# Minibinder edits against a Nocardia DUF3558 protein

The target is a DUF3558 domain-containing protein from Nocardia.

Target sequence: MTVEGPARNIAATTLHATSSVVRTRLGPTLPELNFPRRTRTLNAELPAWRMDLAGKAAGLWDPCTGIPDEALHASNVDTASRESGIAGIEQSGWKIGGWRGPEYAITVYSTARTVDQFENKPGNVDFADVTITGRSGRRFRVAGASKHLNCNIVFPAQQGVIQLQVLVRAALDNPPDPCEILARIGENLVPWFPE

Starting binder: IDPDKELSGEELYEFLAQMPEGARNPKMFKKYKKVIKVNKEKASKVVKEIVKYLKKKDPEKPDFYQRFFDDLKSLIDLE

All structures and outcomes here are computed predictions, not measurements.

## The binder's tail and nearby helices

Step 1, p.Phe29Met/p.Leu78Ile, appears in this model to weaken binding relative to the starting design, the first baseline. Binder Phe29 rests on target Ile86, Ile89 and Gln91, and tail residue Leu78 on target Trp94, Gln117, Phe118 and Lys121. The variant cannot be placed reliably, so the cause is unclear.

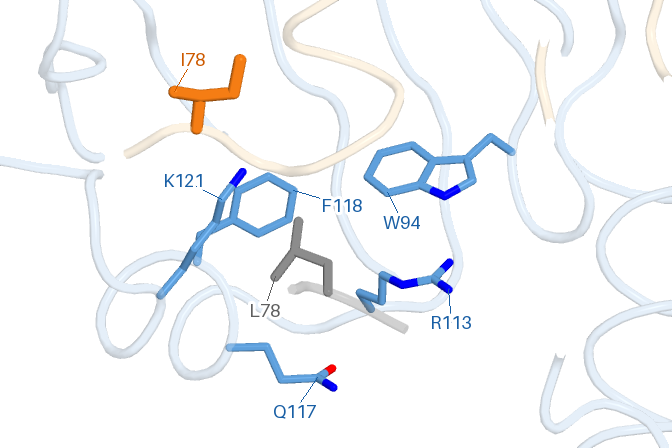
p.Leu78Ile overlaid on the earlier pose near target Trp94 and Phe118, with the old side chain gray, the new one orange and target residues blue. Only one of the repeated predictions is pictured each time, with dashes for its possible hydrogen bonds; some don't hold up in repeat predictions, and the text doesn't count them.

With p.Lys48Val/p.Leu78Tyr in step 2, the binder is predicted to bind much more loosely. The edits remove the lysine lying against target Ala145 and put a polar ring in the tail. No dependable pose shows which matters.

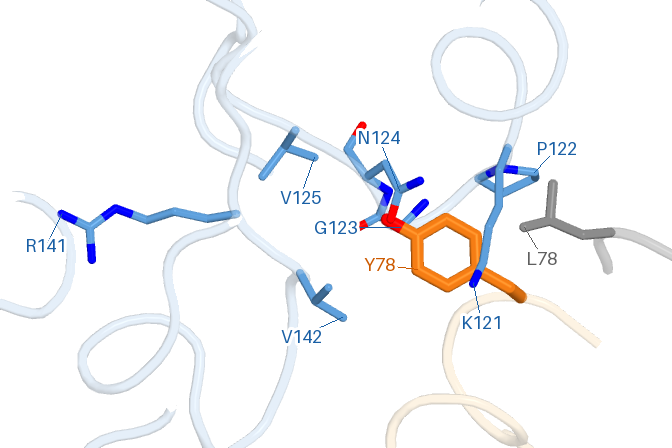
p.Leu78Tyr overlaid on the earlier pose near target Lys121, Pro122 and Asn124.

The computed result for step 3, p.Ser8Tyr/p.Lys42Gln/p.Gln66Tyr, is a large loss. Binder Ser8 and Lys42 have little or no contact, whereas Gln66 packs against target Leu167 and hydrogen-bonds to the Ala170 backbone. A rigid ring may fit poorly there, but the variant's placement is uncertain.

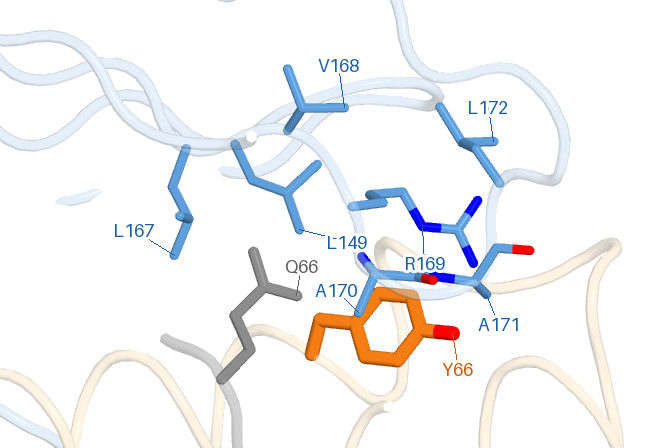
p.Gln66Tyr overlaid on the earlier pose near target Leu167, Arg169 and Ala170.

Step 4, p.Glu11Asn/p.Asp63Leu, probably brings a large drop in predicted affinity. Binder Glu11 has no lasting contact, but Asp63 forms a salt bridge with target Arg169, which leucine cannot do. That is a plausible cause, though no trustworthy pose emerges.

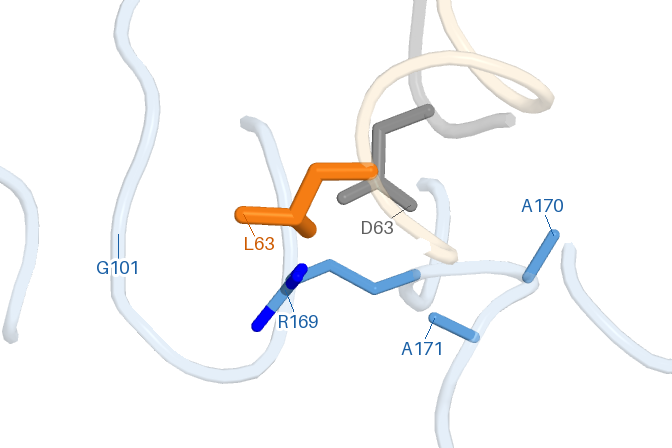
p.Asp63Leu overlaid on the earlier pose near target Arg169 and Ala170.

The step 5 variant, p.Ser44Asp/p.Leu75Ile/p.Leu78Phe, is predicted to bind far better and becomes the baseline. In a shifted pose, binder Asp44 packs against target Gly144 and Ala145, which serine only grazed, and hydrogen-bonds to the Ala145 backbone. Ile75 keeps most of leucine's contacts, including target Ile86 and Trp94. Phe78 lies against target Trp94, Arg113, Gln117, Phe118 and Lys121, whose rings and long side chains should suit an aromatic partner. The edits share the credit.

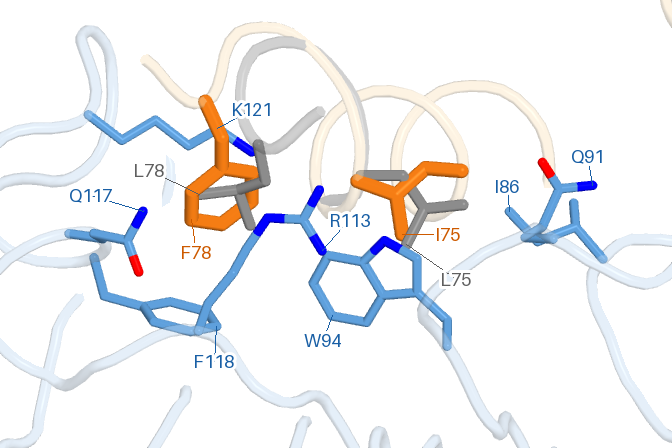
p.Leu75Ile/p.Leu78Phe near target Ile86, Trp94 and Phe118, with the old binder overlaid on the new pose.

With p.Asp44Glu/p.Phe78Leu in step 6, the complex is expected to form less readily. Binder Glu44 preserves aspartate's contacts, but the pose shifts, Leu78 reaches only target Trp94, and binder Arg24 loses a hydrogen bond. This suggests that the larger ring fills the tail's site better.

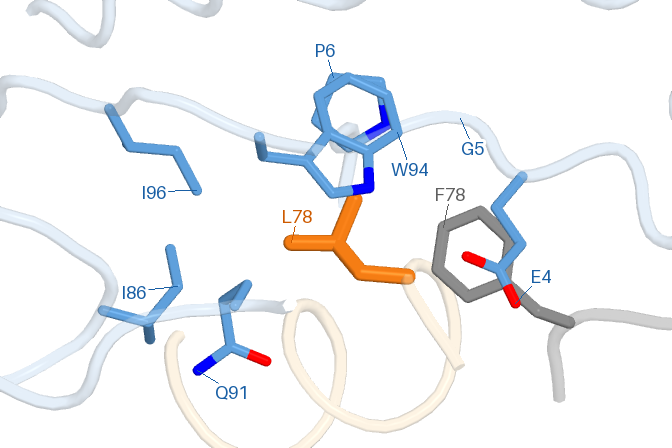
p.Phe78Leu near target Gln91 and Trp94, with the old binder overlaid on the new pose.

## Helix 4 and the target's strands

Step 7, p.Asp70Glu/p.Ser74Val, appears to leave modelled binding unchanged. Binder Glu70 packs against target Ser146 without aspartate's hydrogen bond. Val74 gives up serine's hydrogen bonds to target Tyr109 and Gln165 but adds packing on Trp94, possibly an even trade. Neither edit is kept.

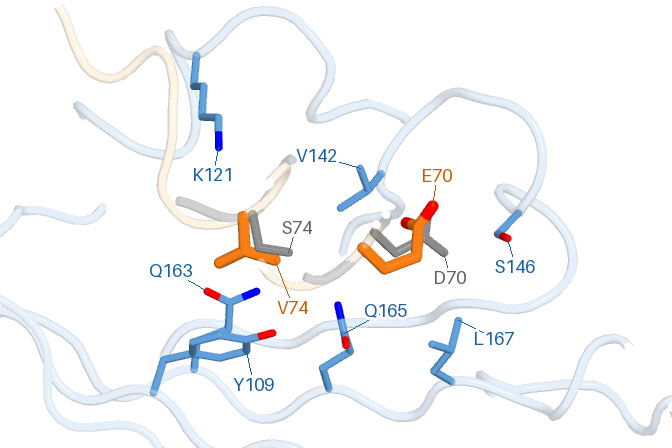
p.Asp70Glu/p.Ser74Val near target Tyr109, Ser146 and Gln165.

Once step 8 introduces p.Asp70Glu/p.Asp71Glu, predicted binding is tighter, and this becomes the baseline. Binder Glu70 behaves as in step 7. The longer Glu71 still touches target Ile86 but hydrogen-bonds to Thr107 instead of Tyr109. Binder Gln66 and Lys73 also gain packing, though they did so in step 7 without net benefit.

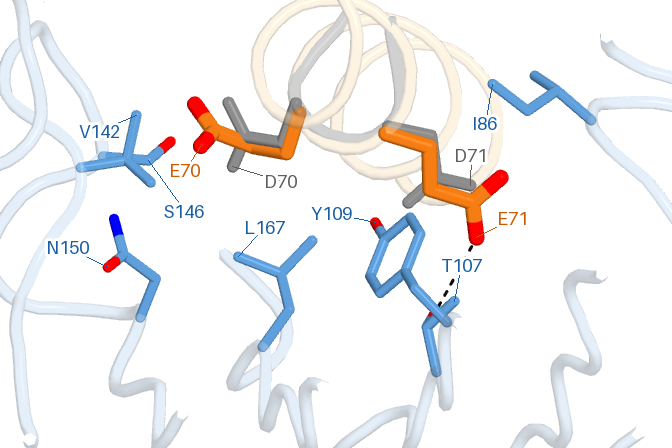
p.Asp70Glu/p.Asp71Glu near target Thr107, Tyr109 and Ser146.

The prediction for step 9, p.Lys55Ser/p.Ile75Leu, is a large loss. The binder docks differently: position 55 leaves target Ala170 and Ala171 for Gln91, and Leu75 has no stable partner. Since leucine packed at this position in the starting design, losing the lysine is the likelier cause.

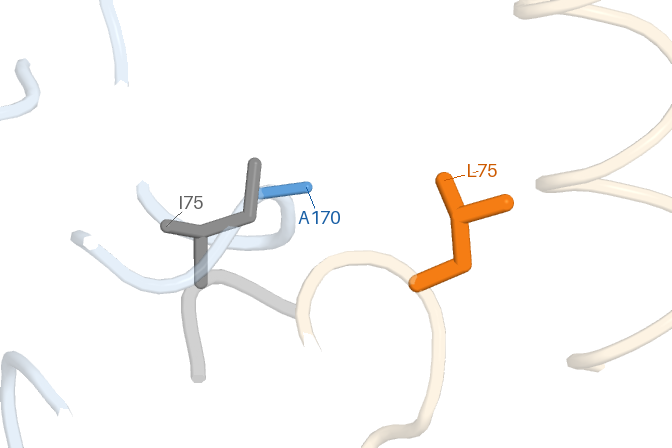
p.Ile75Leu with target Ala170, with the old binder overlaid on the new pose.

Step 10, p.Arg24Trp/p.Pro59Met/p.Lys73Phe, probably lowers computed affinity sharply. Binder Trp24 forfeits arginine's salt bridge to target Glu83 and its hold on Ala87, while Met59 loses proline's marginal contact. Phe73 keeps the backbone bond to target Lys121 but loses Val142 and the hydrogen bond to Ala143. The rings cannot reproduce these polar links, though the shifted pose prevents assigning blame.

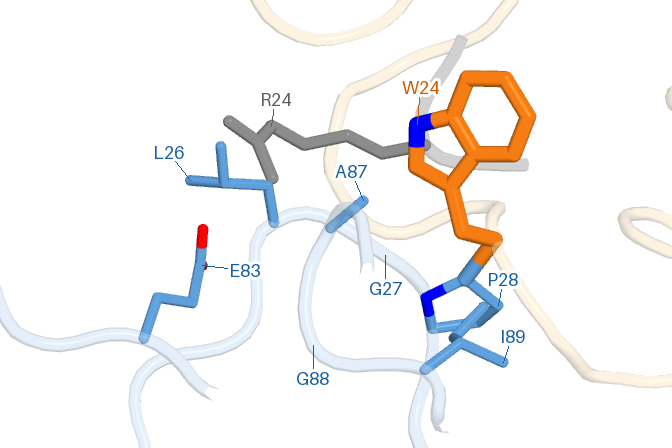
p.Arg24Trp near target Glu83, Ala87 and Ile89.

## Helix 2 and the flanks of helix 4

The step 11 variant, p.Phe29Val/p.Pro62Ala, is predicted to bind better and becomes the baseline. The smaller binder Val29 only brushes target Ile89 and Gln91, and Arg24 lets go of target Glu83 and Ala87. Meanwhile binder Leu72 gains target Ile86, and Asp77 gains Lys121. Position 62 has no steady contact either way, but alanine may stabilise helix 4. The contacts alone do not explain the gain.

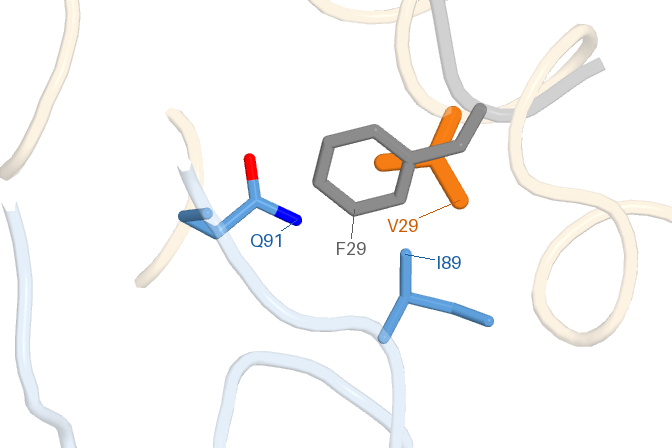
p.Phe29Val near target Ile89 and Gln91, with the old binder overlaid on the new pose.

With p.Leu54Phe/p.Phe64Trp in step 12, the complex is expected to form about as readily, and the baseline stands. Binder Phe54 loses leucine's contact with target Leu15, and Trp64, like phenylalanine, only skims Ala87. New hydrogen bonds from binder Asp63 to the backbone of target Ala170 and Ala171 may compensate.

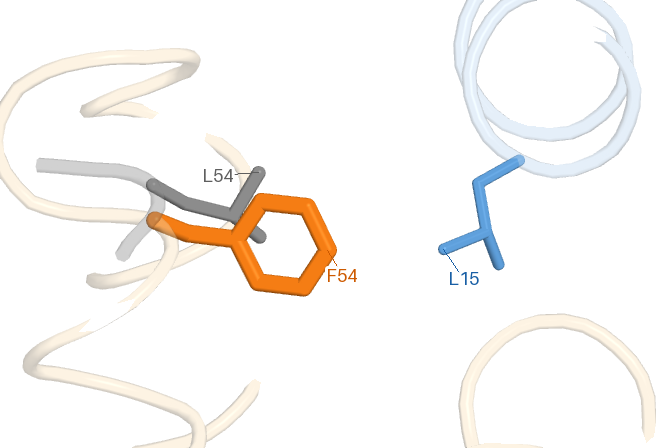
p.Leu54Phe near target Leu15.

Step 13, p.Lys33Met/p.Arg67Gln/p.Phe78Tyr, appears to leave modelled binding no better or worse and is not kept. Binder Met33 loses the hydrogen bond to target Gln91, while Gln67 removes a like charge beside target Arg100. Tyr78 retains phenylalanine's packing and hydrogen-bonds to target Asn124. Tyrosine can therefore fit here, so step 2 may reflect its companion edit or the earlier baseline.

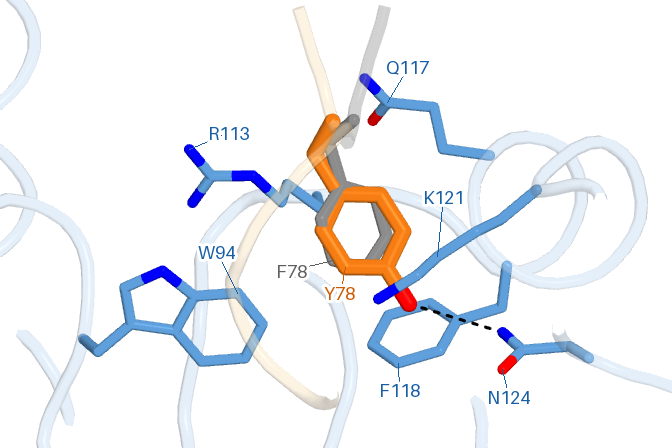
p.Phe78Tyr near target Trp94, Phe118 and Asn124.

After p.Gln66Met/p.Ile75Gln in step 14, predicted binding is much as before, and the baseline stays. Binder Met66 exchanges hydrogen bonds to the backbone of target Val168 and Ala170 for packing on Ala145, Ser146 and Leu149. Gln75 loses target Tyr109 but hydrogen-bonds to Trp94. Both sites seem to accept a flexible side chain of different polarity.

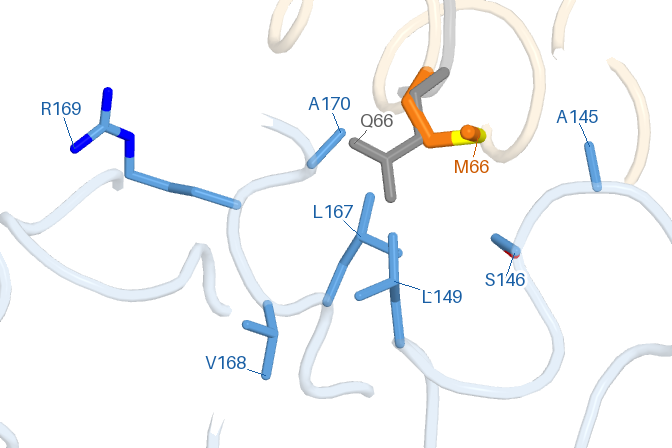
p.Gln66Met near target Ser146, Leu149 and Ala170.

## The target's N-terminal helix and the central contacts

The computed outcome of step 15, p.Tyr53His/p.Leu72Pro, is a large loss. Binder His53 lacks tyrosine's packing on target Arg8 and Ala12. Pro72 still touches target Ile86, but neighbouring binder Glu71 loses target Thr107. Proline lacks the backbone NH that a helix needs and may distort helix 4.

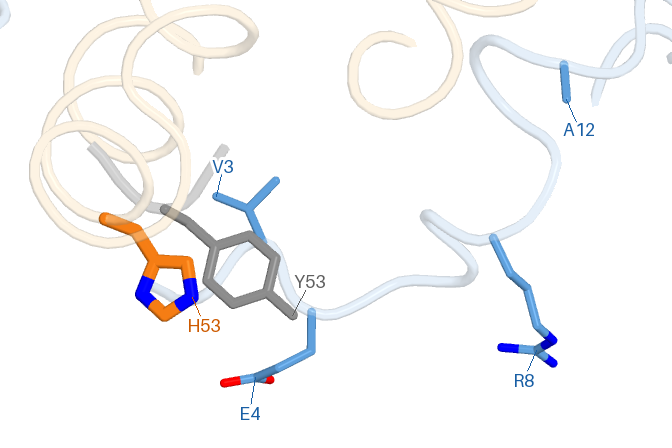
p.Tyr53His near target Arg8 and Ala12.

Step 16, p.Tyr53Gln/p.Asp58Val, probably makes no real difference to predicted affinity and is set aside. Binder Gln53 also loses target Arg8 and Ala12, position 58 stays out of contact, and Arg24 regains target Glu83. Losing the tyrosine is tolerable here, which points toward the proline in step 15.

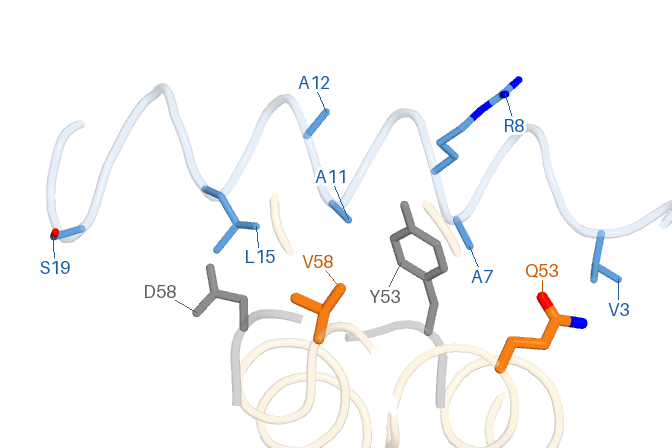
p.Tyr53Gln/p.Asp58Val near target Arg8, Ala12 and Leu15.

The step 17 variant, p.Leu54Met/p.Lys61Leu, shows neither gain nor loss in predicted binding and is not adopted. Both binder positions lose target Leu15, including lysine's hydrogen bond to its backbone. As in step 12, this edge appears to contribute little.

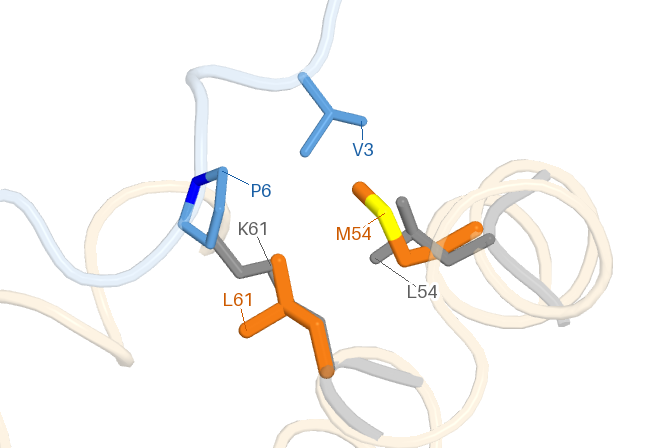
p.Leu54Met/p.Lys61Leu with target Val3 and Pro6, with the old binder overlaid on the new pose.

With p.Arg24Gln/p.Glu71Asp in step 18, the complex is expected to form about as readily, so the baseline holds. Binder position 24 trades target Thr24 for a faint contact with Ile89, and Asp71 hydrogen-bonds to target Tyr109 again instead of Thr107. Either acid seems workable, so Glu71 alone cannot be credited for step 8.

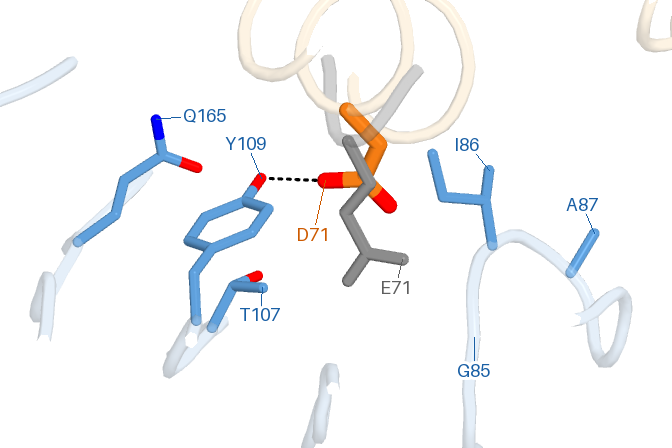
p.Glu71Asp near target Ile86, Thr107 and Tyr109.

## The interface as a whole

The best design is the step 11 variant, carrying p.Phe29Val/p.Ser44Asp/p.Pro62Ala/p.Asp70Glu/p.Asp71Glu/p.Leu75Ile/p.Leu78Phe. Its interface is modelled with confidence, and it is predicted to bind far better than the starting design.

Final binder: IDPDKELSGEELYEFLAQMPEGARNPKMVKKYKKVIKVNKEKADKVVKEIVKYLKKKDPEKADFYQRFFEELKSIIDFE

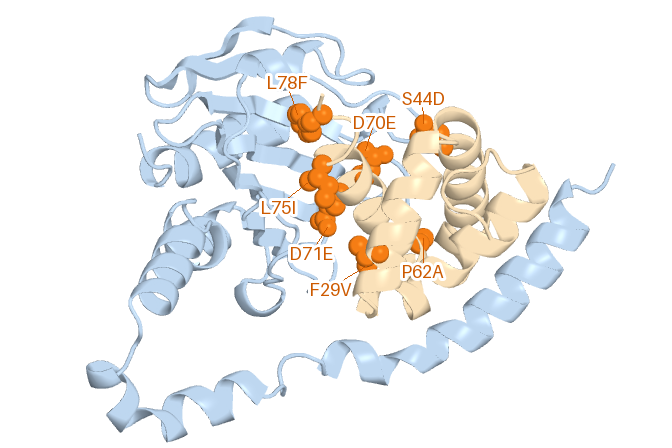
The final complex, with the target pale blue, the binder pale orange and side chains that differ from the start as orange spheres.

The predictions favor an interface carried by binder helix 4 and its tail, although every step combines edits and single-position preferences remain inferences. Position 78 suits phenylalanine or tyrosine against target Trp94 and Phe118. Phe68, Leu72 and Ile75 cover target Ile86, with glutamine tolerated at 75.

Around these, the models favor acids: at binder 63 facing target Arg169, at 44 beside the Ala145 backbone, at 70 near Ser146, and at 71 reaching Thr107 or Tyr109. Position 66 accepts flexible glutamine or methionine. Lysines at binder 48, 55 and 73 are best retained, since each is replaced only in variants with large predicted losses.

Individual contacts with target Arg8, Ala12, Leu15 and Glu83 appear dispensable, as does a ring at binder 29. The predictions argue against proline at binder 72, a hydrophobic residue at 63, bulky rings at 66 or 73, and shrinking the aromatic side chain at 78.